An antibody Fv against a Rokubacteria UspA domain-containing protein

Target, a UspA domain-containing protein (possibly one domain of it) from unclassified Candidatus Rokubacteria: MAKAPKRIAVLVRDRQGEALRMALGLLLLSDVVEVYVLDRPLAPTDDVRLQLETVKEMEVPLYTNCGPQEGMESLSTEEIARRLVDYDHALAY

Starting antibody Fv: VH: EVQLVESGGGLVQPGGSLRLSCAASGLTISDYSMSWVRQAPGKGLEWVSVFTKSNYGRNADSVKGRFTISRDNSKNTLYLQMNSLRAEDTAVYYCARITDDLAMDVWGQGTTVTVSS VL: DIQMTQSPSSLSASVGDRVTITCRASQSIGNSLNWYQQKPGKAPKLLIYAAKNLESGVPSRFSGSGSGTDFTLTISSLQPEDFAIYYCQEWNSGTITSTFGPGTKVDIK

The two are predicted to dock like this:
């Protein structure tokens, strides 16, 4: 029974609530989960707010290329692209 | 061959503290998410806490702010630090391994915590 | 957050009977439901995971079905060793929390 480490990037764009739910579920299954909010800020819907509250409470790393958003580290699109090569999987939503 | 053994239960007064341990053998505890589940006398099972494979702790609302789950990989041991104990925390406490299918396939024998004056 | 119910709360049946136990979630949980057996004085034992998958070493007389909110555990021919309490359990991966059902006690008549 061999188990390889999994490093997962979750890319949050269009289906933002679904993406955040997936990131939280992956915490149970993966060694590393990091979240990238791309191209648009998170919508202020109840679903997104609930999931984001949990993500922040658990201190899951959050990054964005959308300019300043509370609780996220701002990165250029080029830097994000460079980092994405270091994950086992990048899951786009 | 795969085994989880809980310890650290006992009698404690309300407001007191206790630390439970779950020692694993036949498995590397850091390869899995791990859980504490409790059962009050004559009652059903209640999920208490999880320590995720990705190193995050999460607690049930009933114990939020009072219990802290943690793991020591060098000792292959899961812990539950229980503070501000109440009578309703009286239970047998089990630790369990969580599979990739999110099921608890290995359980310890349990350790009994009694909170009473 | 998710409330789980089980029906019936208890039952008595004869050896050889077909027994069904139901579990209902207050909102859809897809197939993220497990079944456990617990005998007096012992830790729970996993029977069924992901609604319908039989755990290794569990007798084939046990089966699970359902999805969404309604789930069933079936024992096709009850045996004396099946006297126990049966619990369903869900994981809410979106909040990383779990809830067990209240249990169903099965007595041999």
């Amino acid at each position: 029974m061999a188990k390889a480490p999994k490093r997962i990037a979750v890319l949050v764009r269009d289906r933002q609530g679904e993406a955040l739910r997936m990131a939280l579920g992956l915490l149970l299954l993966s060694d590393v989960v990091e979240v990238y909010v791309l191209d648009r800020p998170l919508a202020p819907t109840d679903d997104v707010r609930l999931q984001l509250e949990t993500v922040k409470e658990m201190e899951v790393p959050l990054y964005t290329n959308c300019g300043p958003q509370e609780g996220m580290e701002s990165l250029s699109t080029e830097e994000i692209a460079r980092r994405l090569v270091d994950y086992d999987h990048a899951l786009a939503y | 061959e795969v085994q989880l053994v809980e310890s650290g239960g006992g009698l404690v007064q309300p407001g007191g503290s206790l630390r439970l341990s779950c020692a694993a053998s036949g498995l590397t505890i850091s390869d899995y998410s791990m859980s504490w589940v409790r059962q009050a006398p004559g009652k059903g099972l209640e999920w208490v806490s999880v320590f995720t494979k990705s190193n995050y702790g999460r607690n049930a609302d009933s114990v939020k702010g009072r219990f802290t789950i943690s793991r020591d990989n060098s000792k292959n041991t899961l812990y539950l630090q229980m503070n501000s104990l109440r009578a309703e925390d009286t239970a047998v406490y089990y630790c369990a391994r969580i599979t990739d299918d999110l099921a608890m396939d290995v359980w310890g024998q349990g350790t009994t915590v009694t909170v009473s004056s | 957050d998710i409330q789980m119910t089980q029906s019936p709360s208890s039952l008595s049946a004869s050896v050889g009977d077909r027994v069904t136990i139901t579990c209902r979630a207050s909102q859809s949980i897809g197939n993220s439901l497990n079944w456990y057996q617990q005998k007096p004085g012992k830790a729970p034992k996993l029977l069924i995971y992901a609604a319908k998958n039989l755990e290794s070493g569990v007798p084939s007389r046990f089966s699970g079905s359902g999805s969404g909110t309604d789930f069933t555990l079936t024992i096709s021919s009850l045996q004396p060793e099946d006297f126990a309490i049966y619990y369903c359990q869900e994981w809410n991966s979106g909040t990383i929390t779990s809830t067990f059902g209240p249990g169903t006690k099965v007595d041999i008549k």

The site was mostly helical. One target stretch, R21 to D31, presented a hydrophobic cluster of L24, L27, L28 and L29 around G25, and another contributed L50, Q51, T54, E57, M58 and E59. The starting antibody met the target mainly through CDR-H2 and CDR-L3, with help from CDR-H1 and CDR-H3.

All structures and outcomes here were computed, and none came from an experiment. Antibody residues are marked heavy-chain or light-chain and numbered sequentially along each chain. Each trial was made on, and compared with, the best design up to that point, called the template.

Trial 1. The heavy-chain Y56→K variant was expected to bind the target more tightly than the template. In CDR-H2, the tyrosine had rested against target L27, M58 and V60. The lysine kept only M58 of these, but added a hydrogen bond to the backbone of target E59. Elsewhere, heavy-chain K53 and light-chain S93 lost hydrogen bonds to the target backbone. Lysine plausibly suited this edge of the site because its aliphatic stem could lie on methionine while its charged tip sat by an acidic stretch. The mutation was carried forward.

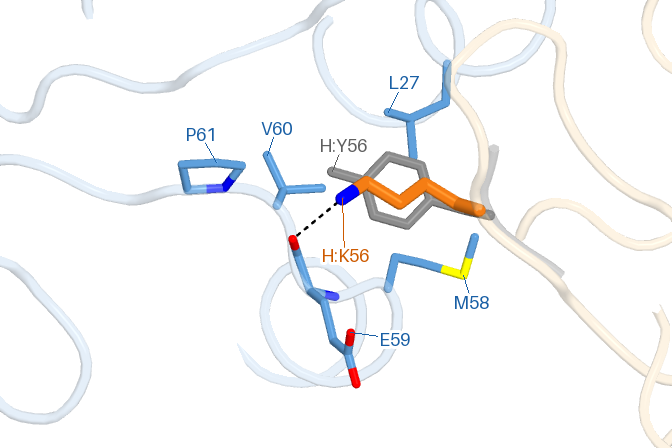
Heavy-chain Y56→K, with the old side chain in gray, the new one in orange, and target L27, M58, E59, V60 and P61 in blue. Here and below, any dashes link polar atoms that lie close in one sampled model; the description keeps to bonds found in a majority of the models.

Trial 2. The predicted binding outcome for light-chain I96→V, relative to the template, was a gain. This CDR-L3 isoleucine had touched target L24, L27, L28 and M58. Valine, one carbon smaller, gave up L27 and kept the other three. It may have fitted the hydrophobic cluster more comfortably, but the contacts alone did not explain the improvement. The valine joined the template.

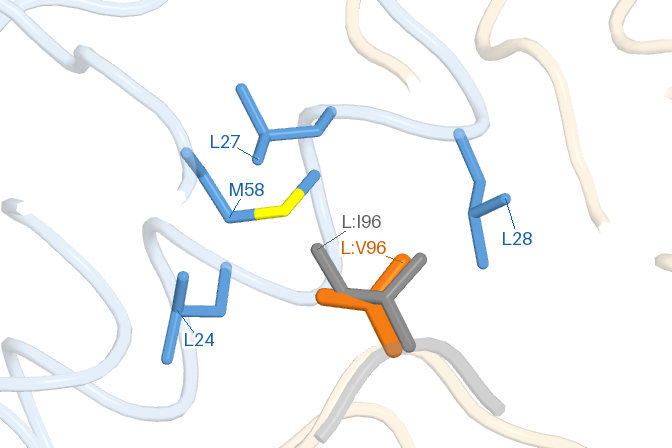
Light-chain I96→V among target L24, L27, L28 and M58.

Trial 3. As far as modelled binding went, light-chain S93→F + G94→S was beneficial. At position 93 of CDR-L3, serine had offered at most a backbone hydrogen bond to target G25, whereas phenylalanine lay against G25 and L28. At 94, glycine had only brushed target R21, L24, Q51 and T54. The new serine contacted L50 and hydrogen-bonded to Q51 and, through its backbone, to T54. The ring probably used the space that a glycine leaves on a helix face, while the serine met polar partners, though their contributions could not be separated. Both were kept.

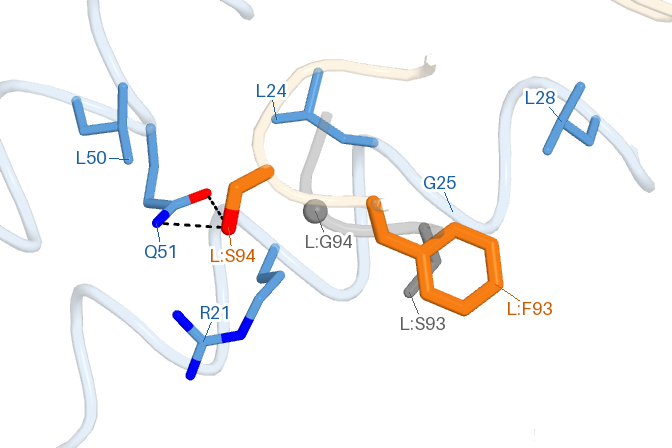
Light-chain S93→F + G94→S with target R21, L24, G25, L28, L50 and Q51.

Trial 4. The complex with the heavy-chain L102→M variant was predicted to be less tight than with the template. Both side chains reached from CDR-H3 to target L28 and L29, but with methionine, light-chain S94 lost its contact with target L50. Branched leucine may have seated the antibody more firmly than a flexible methionine could. The leucine stayed.

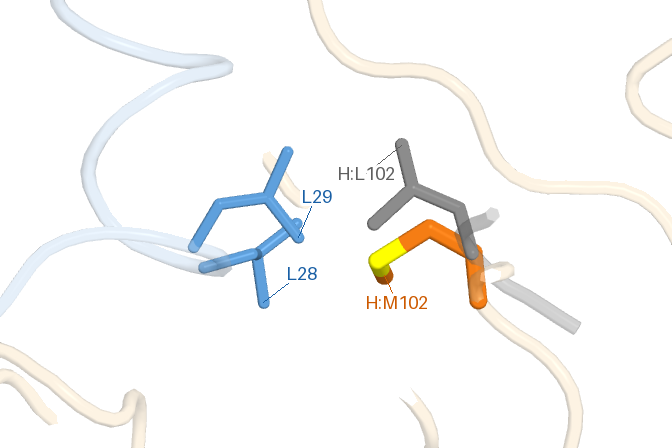
Heavy-chain L102→M beside target L28 and L29.

Trial 5. Heavy-chain D100→E left the antibody neither stronger nor weaker in predicted binding. This CDR-H3 aspartate had formed a salt bridge with target K3 in the starting design, but in the template it merely grazed target L29. Glutamate did the same, so its extra reach apparently found no partner. The template was unchanged.

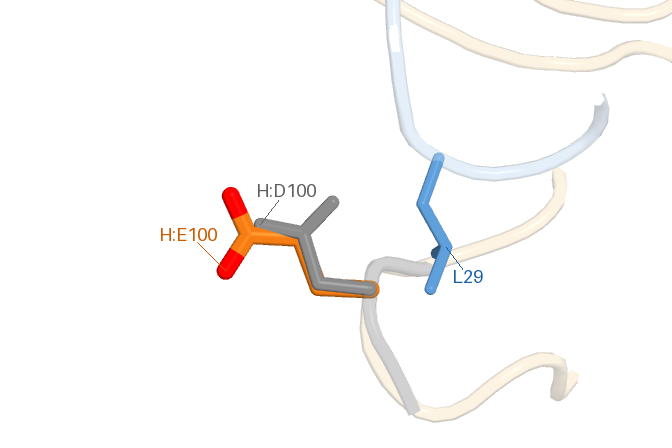
Heavy-chain D100→E near target L29.

Trial 6. The heavy-chain S30→H + light-chain S94→H variant was expected to bind less tightly than the template. In CDR-H1, a glancing contact with target D31 gave way to no consistent contact at all. In CDR-L3, histidine leaned on target R21 and Q51, but lacked the serine's contact with L50 and its hydrogen bonds to Q51 and T54. Losing those bonds seemed the likelier cause, although neither mutation was tested alone. Both were dropped.

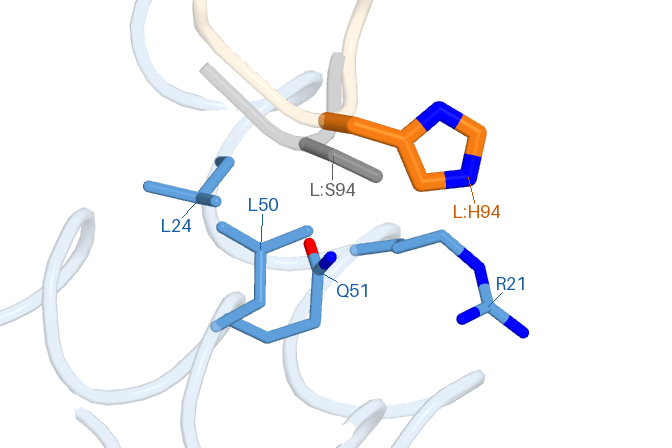
Light-chain S94→H with target R21, L24, L50 and Q51.

Trial 7. For heavy-chain G57→L + light-chain V96→L, the computed binding outcome was a wash. Heavy-chain position 57 only skimmed target M58 with either residue. The light-chain leucine kept target L28 and M58 and exchanged L24 for L27. Nearby, light-chain F93 traded target L28 for R21, while heavy-chain S33 gained packing against target L28 and light-chain S94 against target Q51. The interface appeared to absorb the larger side chain by redistributing contacts, so small size alone was not the rule at light-chain 96. Neither mutation was adopted.

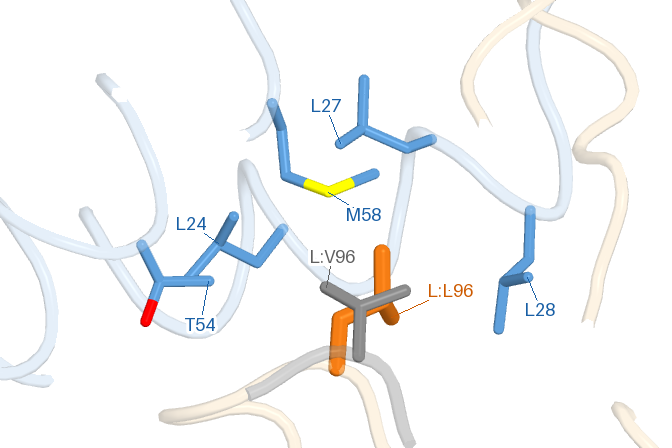
Light-chain V96→L among target L24, L27, L28, T54 and M58.

Trial 8. In terms of predicted binding, light-chain S94→N was neutral. Asparagine preserved both the hydrogen bond to target Q51 and the one from its own backbone to target T54. Its packing moved from target L50 to Q51, and light-chain T95 picked up L50. Set beside the histidine variant, this suggested that a compact polar residue able to keep both bonds was sufficient. The template retained serine.

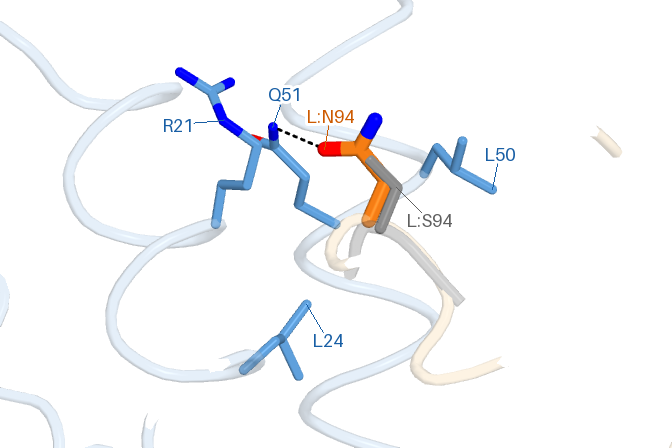
Light-chain S94→N with target R21, L24, L50 and Q51.

Trial 9. With heavy-chain S33→D + T52→W, the modelled complex was far weaker than with the template. The CDR-H1 serine had hydrogen-bonded to the backbone of target L28, and the CDR-H2 threonine had sat against target L27 and L28. The variant could not be placed reliably, so its contacts were unknown. A carboxylate cannot donate a hydrogen bond to a backbone carbonyl, and tryptophan may have been too large for so close an approach. Either could have been responsible, and both were discarded.

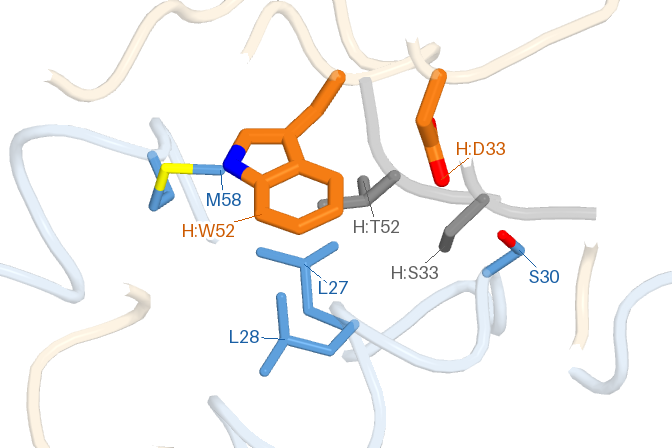
Heavy-chain S33→D + T52→W with target L27, L28, S30 and M58.

Trial 10. Heavy-chain R58→D rendered the antibody far less potent in predicted binding. This CDR-H2 arginine had made a salt bridge with target E57 and lain along target M58. No trustworthy binding geometry emerged for the variant. Aspartate presumably removed both interactions and brought a negative charge toward the glutamate. Here the large loss could be assigned to a single mutation, and the arginine stayed.

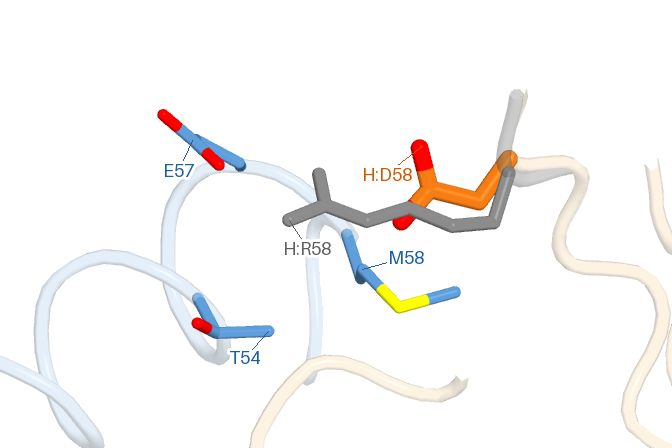
Heavy-chain R58→D, laid onto the earlier design's pose, with target T54, E57 and M58.

Trial 11. The heavy-chain T99→W variant was expected to bind about as well as the template. Threonine and tryptophan alike made only marginal contact from CDR-H3 to target L29, so the large ring apparently had little to grip. Light-chain S94 and T95 gained packing against target Q51 and L50, respectively, without evident benefit. The mutation was not kept.

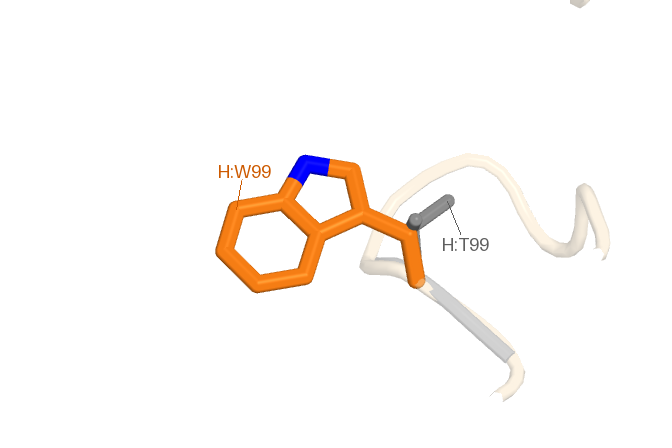
Heavy-chain T99→W, with no target residue near enough to be drawn.

Trial 12. The predicted binding outcome for heavy-chain S54→Y + light-chain W91→Q was a large loss. The CDR-H2 serine had nestled against target L27, bonding to its backbone and also making backbone-to-backbone hydrogen bonds with target L27 and S30. The CDR-L3 tryptophan had covered target L28. The variant's placement was too uncertain to read. Tyrosine may have prised the backbones apart, glutamine may have been a poor partner for leucine, or both. The template stood.

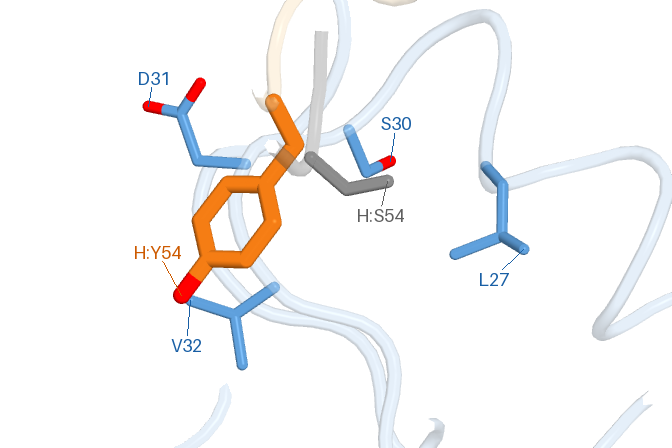
Heavy-chain S54→Y with target L27, S30, D31 and V32.

Trial 13. As far as computed binding went, heavy-chain S54→R + light-chain S94→L was severely detrimental. The two serines had supplied hydrogen bonds in separate places, the first to target L27 and S30 and the second to target Q51 and T54. Again there was no dependable pose. Two large losses involving bulky residues at heavy-chain 54 hinted at limited room there, but each came with another mutation, here a leucine with no polar side-chain group to offer target Q51. Both serines were retained.

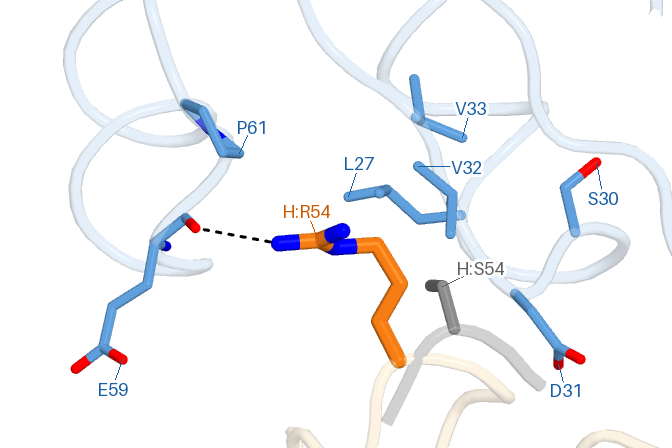
Heavy-chain S54→R with target L27, S30, D31, V32, V33, E59 and P61.

Trial 14. The complex with the heavy-chain K53→Q + light-chain F93→D variant was predicted to be looser than with the template. In CDR-H2, glutamine kept the lysine's contact with target S30 and added a hydrogen bond to target D31. In CDR-L3, aspartate still touched target G25 but no longer L28, and neighbouring light-chain S94 lost both target L50 and its bond to Q51. Putting a charge in place of a ring beside the leucines seemed the more likely cause, though the pairing left that unproven. Neither was carried forward.

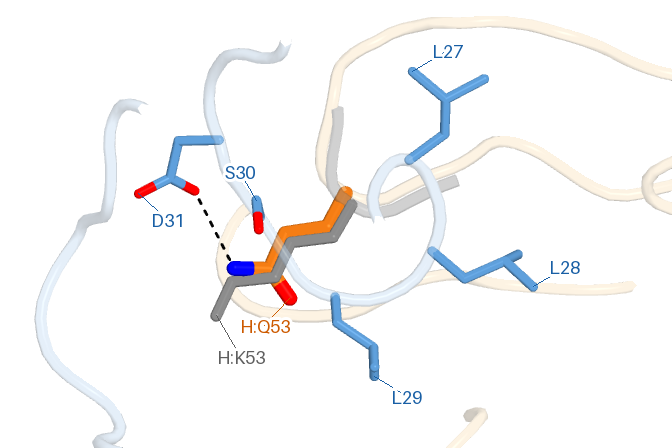
Heavy-chain K53→Q with target L27, L28, L29, S30 and D31.

Trial 15. Heavy-chain G57→S made no appreciable difference to the antibody's predicted affinity. Like glycine and the earlier leucine, serine scarcely reached target M58. Heavy-chain T52 gained a hydrogen bond to the backbone of target L27, but position 57 itself appeared peripheral. The template kept its glycine.

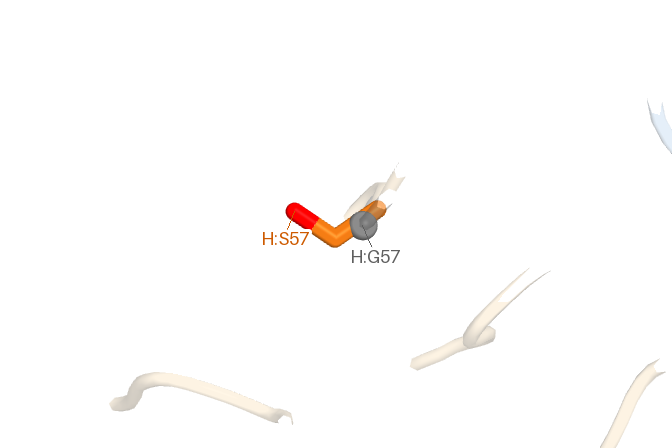
Heavy-chain G57→S, with no target residue close enough to appear.

The best design was the template established in trial 3, carrying heavy-chain Y56→K + light-chain S93→F + G94→S + I96→V. It was predicted to bind far better than the starting antibody, and its interface was modelled with confidence.

Final design: VH: EVQLVESGGGLVQPGGSLRLSCAASGLTISDYSMSWVRQAPGKGLEWVSVFTKSNKGRNADSVKGRFTISRDNSKNTLYLQMNSLRAEDTAVYYCARITDDLAMDVWGQGTTVTVSS VL: DIQMTQSPSSLSASVGDRVTITCRASQSIGNSLNWYQQKPGKAPKLLIYAAKNLESGVPSRFSGSGSGTDFTLTISSLQPEDFAIYYCQEWNFSTVTSTFGPGTKVDIK

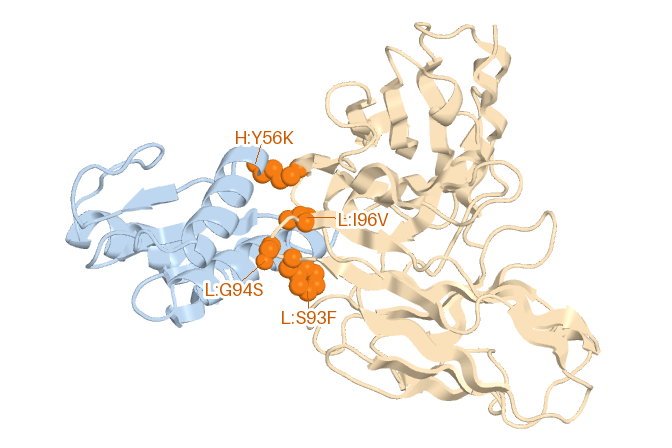
The whole final complex, with the target in pale blue, the antibody in pale orange and the side chains that differ from the start as orange spheres.

Taken together, the predictions favored hydrophobic cover for target L28 and its neighbours. Aromatic rings served at light-chain 91 and 93, valine did better than isoleucine at light-chain 96 (with leucine apparently tolerated), and leucine did better than methionine at heavy-chain 102. Around that core they favored compact polar residues: heavy-chain S33, T52 and S54 close against target L27 to S30, and serine or asparagine at light-chain 94 for target Q51 and T54. Along target E57, M58 and E59, they favored the long, positively charged heavy-chain K56 and R58.

They argued most clearly against an acidic replacement at heavy-chain 58. On the weaker evidence of paired mutations, they also disfavored bulk at heavy-chain 52 and 54 or light-chain 94, aspartate at heavy-chain 33, and polar substitutes for the two light-chain rings. The changes tried at heavy-chain 57, 99 and 100, on the fringe of the interface, offered no predicted advantage.